Designing a nanobody against a DUF6985 domain-containing protein

How can one binder cover oily side chains while also satisfying the charges beside them? This site on a DUF6985 domain-containing protein from Bacillota mixes methionine, leucine, isoleucine and tyrosine with lysines and acidic residues. Burying nonpolar surface is generally favorable, but burying a charge without a partner is costly. All structures and binding changes here are computed predictions, not measurements.

Target sequence: MNKQKIKIWGRSFDLPVMIKEYDNNGATDVQKDACSKMGDGSILWDSSKDGVEKYIIKNGLKENGIKEVDNIFKYVMPKSIYIPQTSKRTVGILCDYKFDKEHGLAIVFENEKYKKVGLEDIII

Starting nanobody: EVQLVESGGGVVQPGGSLRLSCVASRIIFGLNFMAWYRQTPGNQRDWLATIFPGDYKRYADSVKGRFTVSRDNAKNTVYLQMNSLRPEDTALYYCRDLINNYWGQGTLVTVSS

Co-folded model of the target and the binder:
Amino acid sequence: MNKQKIKIWGRSFDLPVMIKEYDNNGATDVQKDACSKMGDGSILWDSSKDGVEKYIIKNGLKENGIKEVDNIFKYVMPKSIYIPQTSKRTVGILCDYKFDKEHGLAIVFENEKYKKVGLEDIII
Amino acid sequence: EVQLVESGGGVVQPGGSLRLSCVASRIIFGLNFMAWYRQTPGNQRDWLATIFPGDYKRYADSVKGRFTVSRDNAKNTVYLQMNSLRPEDTALYYCRDLINNYWGQGTLVTVSS
Repeated sequence: MNKQKIKIWGRSFDLPVMIKEYDNNGATDVQKDACSKMGDGSILWDSSKDGVEKYIIKNGLKENGIKEVDNIFKYVMPKSIYIPQTSKRTVGILCDYKFDKEHGLAIVFENEKYKKVGLEDIII
Repeated sequence: EVQLVESGGGVVQPGGSLRLSCVASRIIFGLNFMAWYRQTPGNQRDWLATIFPGDYKRYADSVKGRFTVSRDNAKNTVYLQMNSLRPEDTALYYCRDLINNYWGQGTLVTVSS
């Protein structure tokens, strides 16, 4: 099982990498490029922090009177990396999500830039 | 088009076990994101478990420790092993392909003395 080491929001993880393949043709060149450019540097992954915190506040904490995230890992725990078969180099970090265990949370990066965050159906 | 077919339901006594199977009608590469749900009359479908590529699995609190999801890619099949069954586990059980959003027709599990 292929794993990728990342550092995100001050913690290191060794996450399994899941590559979506529809047929027996294996990974596409776009997917292979996404893997090769992923790297273990923290700058790309950390760029997601503000977006994820805003999402958590809006969708999980605000109704409970909480307006700040003191420890993001109380709510979102990275578990795996997913690479869909798309026209752009796309990487998703799939996370356990305190407020929706069924759907989880996906942090989406396109062409090595943070793009969006949402429930996992936004990328799978 | 892929069709999902659940099987293995039946009548079992409390404390018993059943293994449900979910077979795709065609071989599909990577039963990557498969989930089990159940539904009782008049209620919404309840999520039970999800199996991801690479052996990661996620369970609803109501079944954690009693149910185990697994996969056999050679047989294009996902399983739900249900142990320590209770009367409240009586339901119609569905599998779902989360990527393609296919559902099976369901298999009935009845837990009664």

Numbering is sequential along each chain rather than by antibody convention. Every substitution is made in the nanobody, on the best design so far, called the parent.

Phe29, in the binder's CDR1 loop, rests against target Asp23. What does F29S do?

Prediction: Predicted affinity decreases. Serine makes no lasting contact, probably because it lacks the ring's reach and surface.

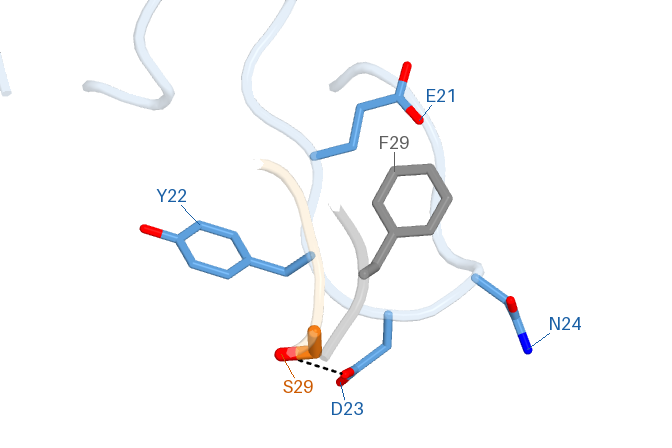
F29S near target Tyr22 and Asp23, with the old side chain gray, the new one orange and target residues blue. The close-ups each come from a single predicted structure, whose polar contacts are dashed; only those that persist from model to model count as bonds in the text.

In CDR2, Phe52 lies against target Leu94. How does F52L fare?

Prediction: Predicted affinity increases, and this variant becomes the parent. Leu52 only grazes target Glu120, and binder Arg58 loses a salt bridge to target Asp96, but binder Phe29 gains contact with target Met18, Ile19 and Lys20. The smaller residue may let CDR1 settle closer.

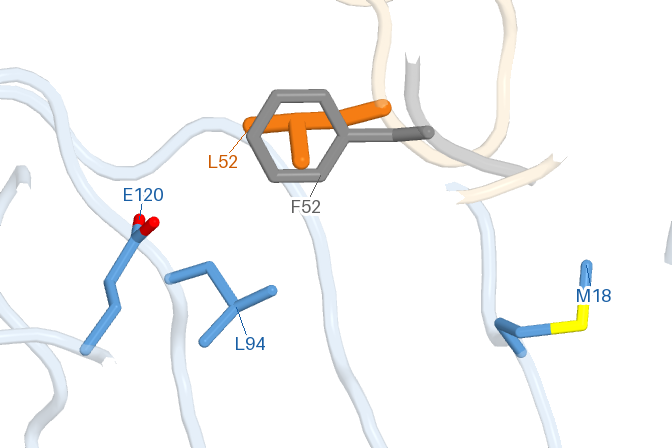
F52L with target Met18, Leu94 and Glu120.

Arg58 in CDR2 forms a salt bridge with target Glu120 and hydrogen bonds to the target backbone at Lys101 and Glu102. What follows from R58E?

Prediction: Predicted affinity decreases sharply, and the binder cannot be placed reliably. Glutamate would likely be repelled by this acidic patch.

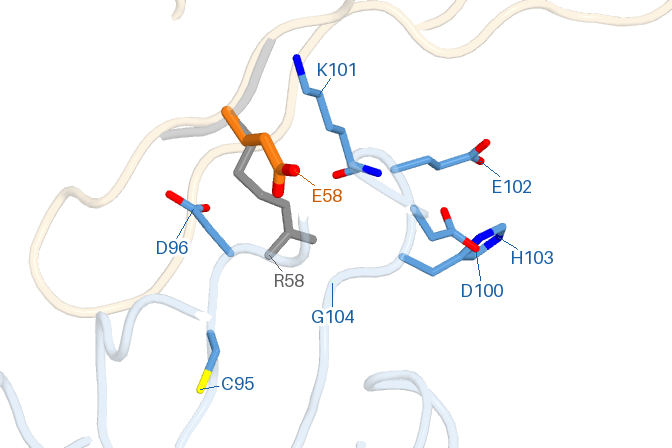
R58E, overlaid on the parent's pose, near target Asp96, Lys101 and Glu102.

What if R58N offers those same partners a neutral amide?

Prediction: Again there is a large decrease in predicted affinity, with no dependable binding geometry. Asparagine can donate hydrogen bonds but presumably lacks the necessary length and charge.

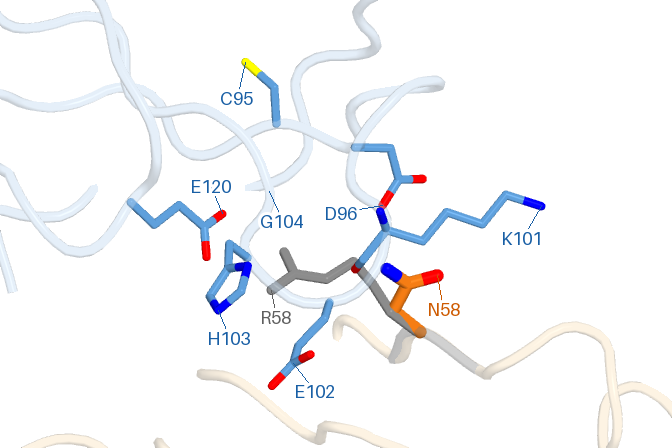
R58N, overlaid on the parent's pose, near target Asp96, Glu102 and Glu120.

And R58K, which presents a different positive group to target Glu120?

Prediction: Predicted affinity decreases steeply, and the complex is again uncertain. Charge alone seems insufficient: arginine's flat guanidinium group can engage several acceptors in a geometry lysine cannot copy.

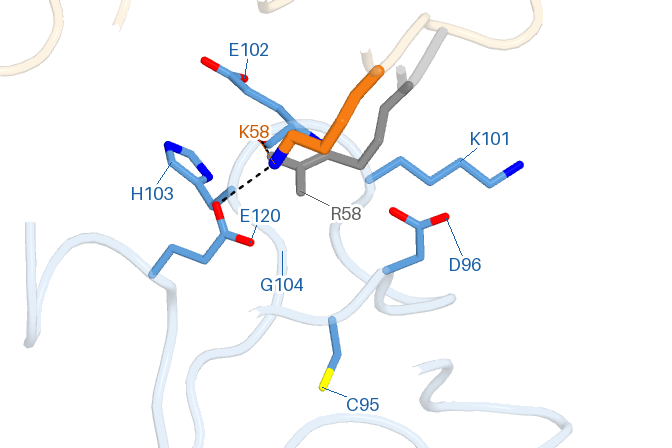
R58K with target Asp96, Glu102 and Glu120.

Phe33 in CDR1 nestles among target Tyr82, Leu94 and Ile124. What is the effect of F33L?

Prediction: The substitution decreases predicted affinity. Leucine keeps target Ile124 and reaches Met18, but leaves Tyr82 and Leu94. Contacts also shift in CDR2, where Tyr56 loses its hydrogen bond to target Asp96. The ring probably spans this hydrophobic patch better.

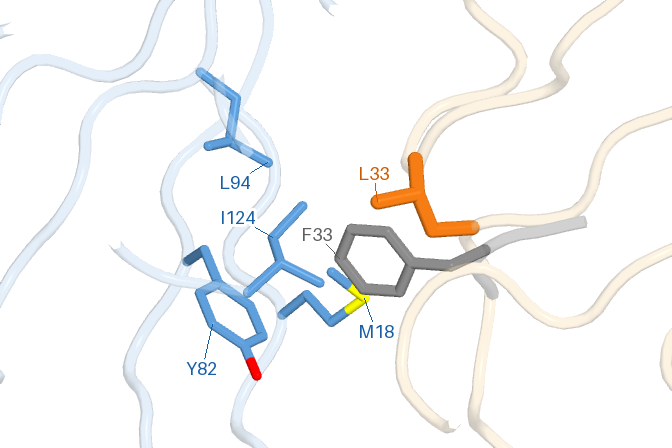
F33L with target Met18, Tyr82, Leu94 and Ile124.

How does F33I, with its branch nearer the backbone, suit the same patch?

Prediction: Here too, predicted affinity decreases. Isoleucine retains only target Ile124, and binder Phe29 loses target Met18. Both substitutions suggest that shape matters as well as hydrophobicity.

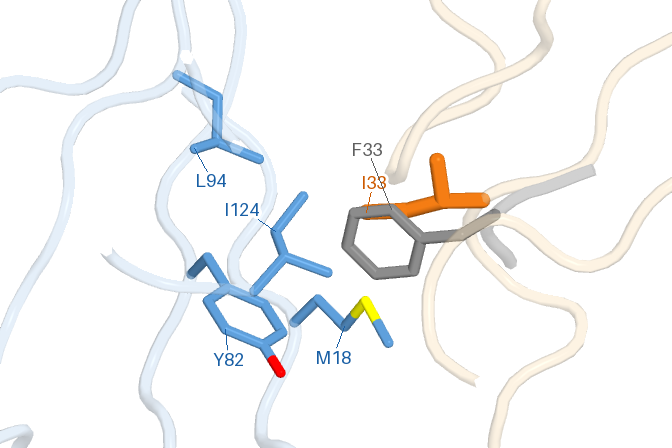
F33I with target Met18, Tyr82, Leu94 and Ile124.

Gly54 in CDR2 brushes target Met1 and Pro16. What happens with G54Y?

Prediction: Predicted affinity decreases. Tyrosine lies against both residues, while binder Arg58 trades its backbone hydrogen bonds for a salt bridge to target Asp96. The bulky ring may disturb how the loop sits, although the contacts do not establish this.

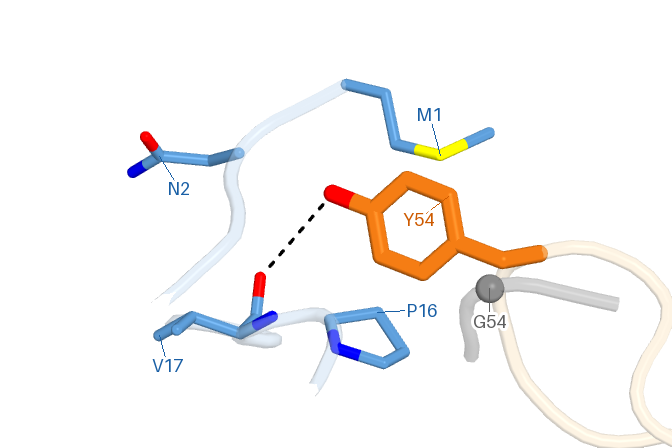
G54Y with target Met1 and Pro16.

The parent's Phe29 now contacts target Met18, Ile19, Lys20 and Tyr82. What does F29K bring?

Prediction: It brings a decrease in predicted affinity. Lysine forms a salt bridge with target Glu21, which apparently does not repay the lost packing. Like serine, it lacks the ring's broad nonpolar face.

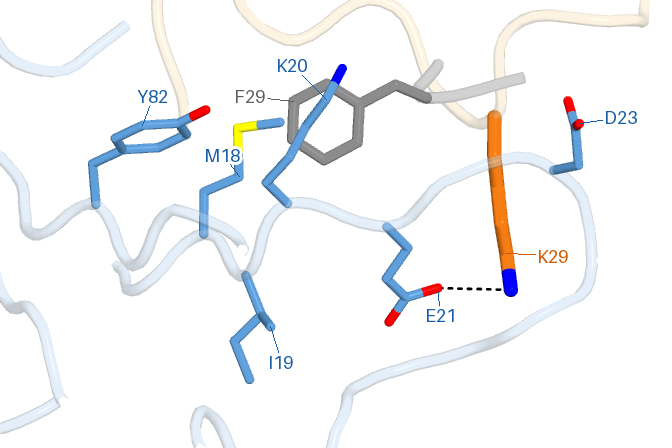
F29K with target Met18, Lys20, Glu21 and Tyr82.

Next door in CDR1, Ile28 skims target Glu21, Tyr22 and Asp23. How does I28K compare?

Prediction: Predicted affinity is essentially unchanged, so the parent stays. Lysine only brushes target Tyr22, while binder Phe29 and Tyr56 adjust their contacts. The position seems too peripheral to matter much.

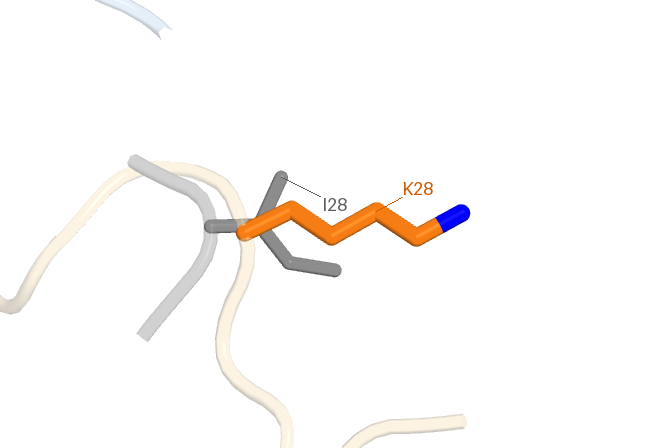
I28K, with the parent overlaid on the variant's pose and no target residue near enough to draw.

Ile99 in CDR3 has glancing contact with target Lys20, Tyr82 and Ile124. What comes of I99P?

Prediction: Predicted affinity increases, making F52L/I99P the parent. Proline merely grazes target Ile124, so contacts do not explain the gain. Its ring restricts the backbone and may steady the loop.

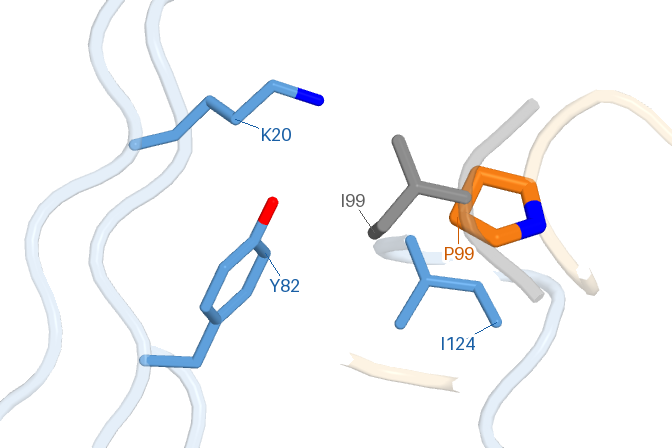
I99P with target Lys20, Tyr82 and Ile124.

Binder Gly54 still sits at the edge of target Met1 and Pro16. What does G54S do?

Prediction: An increase in predicted affinity adds G54S to the parent. Serine fits against target Pro16 and Met18, while binder Leu52 closes on target Met18 and binder Pro99 on target Ile124. A small side chain seems to fill a space where tyrosine is too large.

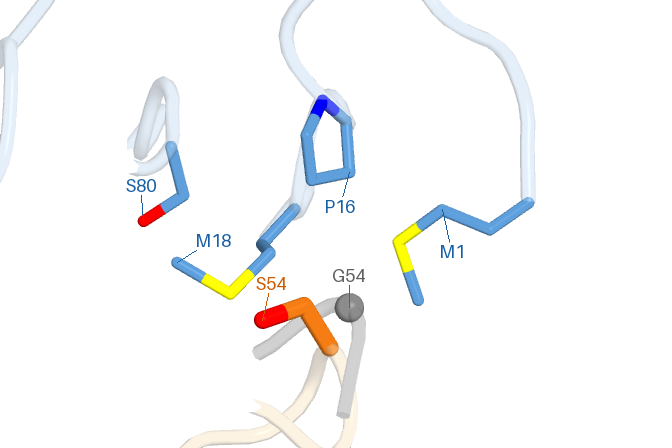
G54S with target Met1, Pro16 and Met18.

Arg96 in the binder's CDR3 makes only faint contact with target Glu102. How does R96L fare?

Prediction: Predicted affinity decreases greatly, and no trustworthy binding arrangement emerges. So faint a contact hardly explains this. Arginine may complement the target's negative charge or support the binder's own loop.

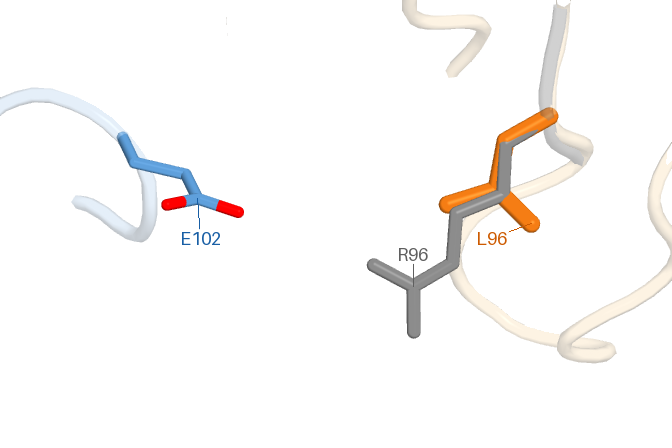
R96L, overlaid on the parent's pose, near target Glu102.

Leu98, also in CDR3, lightly meets target Ile124. What about L98I?

Prediction: Predicted affinity holds about level, and the parent is kept. Isoleucine makes the same slight contact, suggesting that branching matters little here.

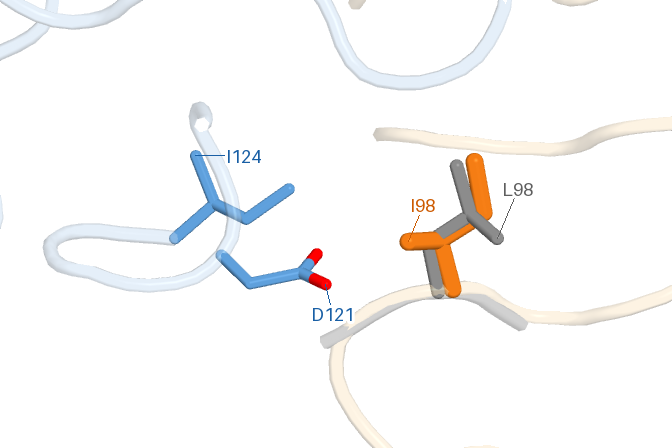
L98I with target Asp121 and Ile124.

Tyr56 in CDR2 lies along target Lys79 and Asp96, hydrogen bonding to the latter. What results from Y56N?

Prediction: Predicted affinity decreases. Asparagine preserves the hydrogen bond and the Lys79 contact but loses the packing against Asp96, and binder Leu52 parts from target Met18. The ring evidently offers more than a support for its hydroxyl.

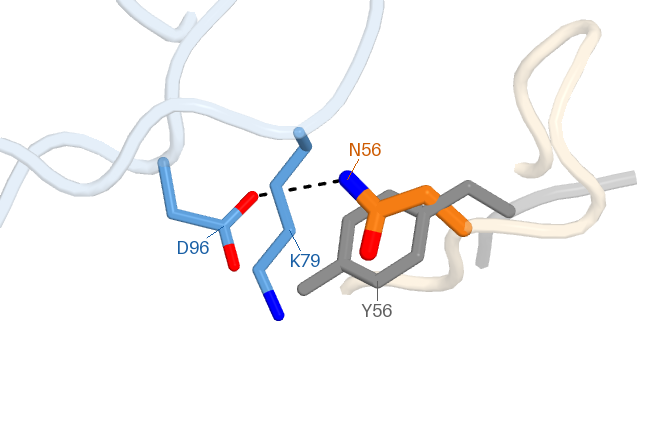
Y56N with target Lys79 and Asp96.

Binder Pro99 now rests against target Ile124. What does P99R change?

Prediction: This variant shows decreased predicted affinity. Arginine contacts target Ile124 and Lys20, bringing two positive charges together. Repulsion and the loss of proline's rigidity could both contribute.

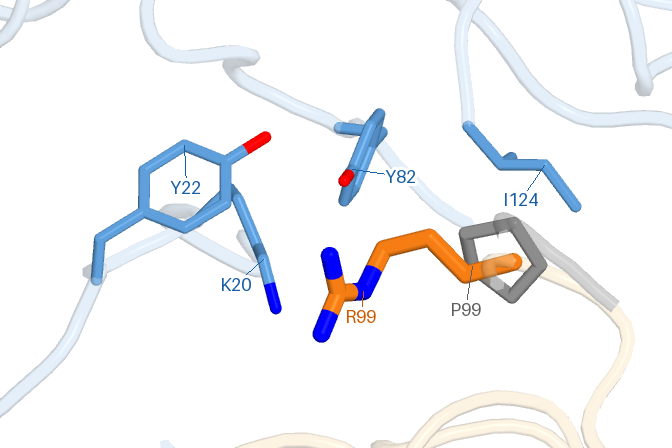
P99R with target Lys20 and Ile124.

What if R96Y puts a polar aromatic ring where binder Arg96 grazes target Glu102?

Prediction: Predicted affinity decreases markedly, leaving the binder's placement unresolved. Neither leucine nor tyrosine stands in for arginine, which points to its charge or hydrogen bonding rather than its bulk.

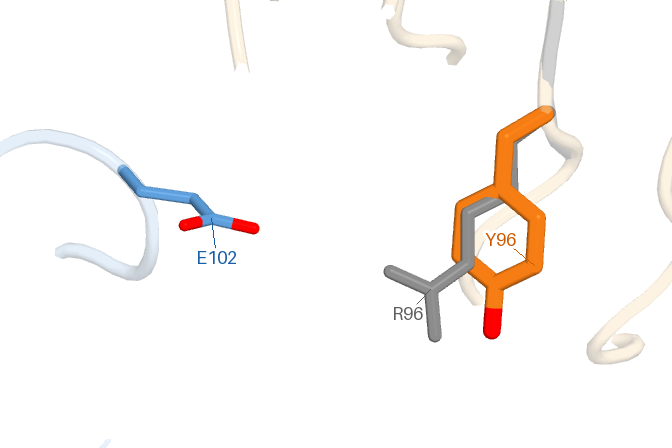
R96Y, overlaid on the parent's pose, near target Glu102.

How does Y56E fare in place of the ring that meets target Lys79 and Asp96?

Prediction: The decrease in predicted affinity is large. Glutamate keeps target Lys79 but loses Asp96 entirely, and binder Leu52 again leaves target Met18. An acid beside Asp96 probably adds repulsion to the cost of removing the ring.

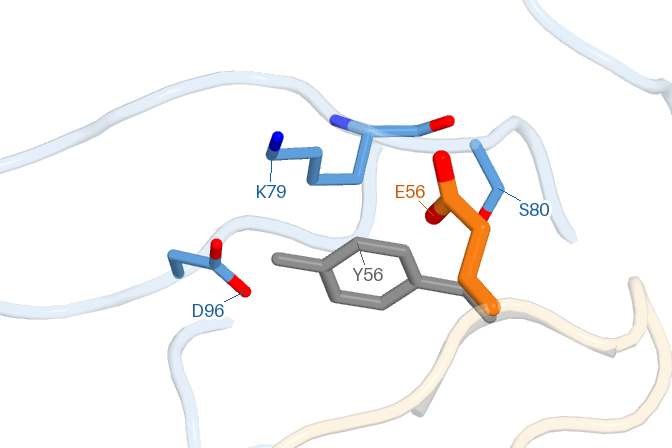
Y56E with target Lys79, Ser80 and Asp96.

The best design overall is F52L/G54S/I99P, with a confidently modelled interface and a predicted affinity far above that of the starting nanobody.

Final sequence: EVQLVESGGGVVQPGGSLRLSCVASRIIFGLNFMAWYRQTPGNQRDWLATILPSDYKRYADSVKGRFTVSRDNAKNTVYLQMNSLRPEDTALYYCRDLPNNYWGQGTLVTVSS

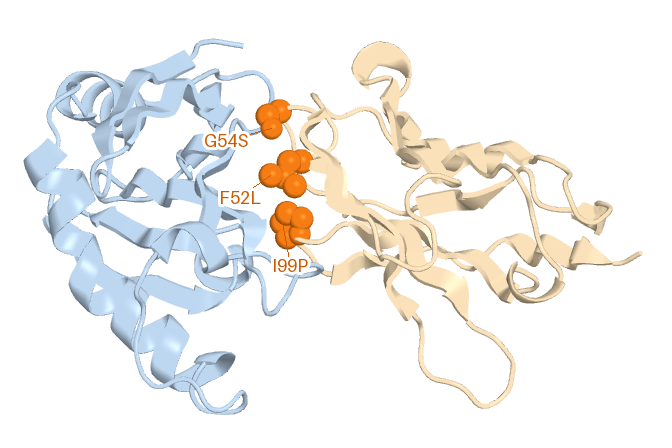
The final complex, with the target pale blue, the binder pale orange and the substituted side chains as orange spheres.

The predictions favor a binder that meets this target's nonpolar surface with rings and its acids with hydrogen bond donors. Phenylalanine is preferred at binder position 29 and at 33, where it covers target Tyr82, Leu94 and Ile124. Binder Tyr56 supplies both packing and a hydrogen bond to target Asp96. Arginine is strongly favored at binder position 58, which in the final model bridges target Asp96 and Glu120, and at binder position 96, despite little direct contact. Framework Tyr37, Trp47 and Asp61 meet target Lys101 and Glu102, though no variant tests them.

Around this core, the predictions favor leucine at binder position 52, a small serine at 54 and proline at 99, while 28 and 98 tolerate the substitutions tried. They disfavor replacing either arginine, giving up the rings at 29, 33 or 56, adding a bulky ring at 54, and placing like charges beside target Asp96 or Lys20.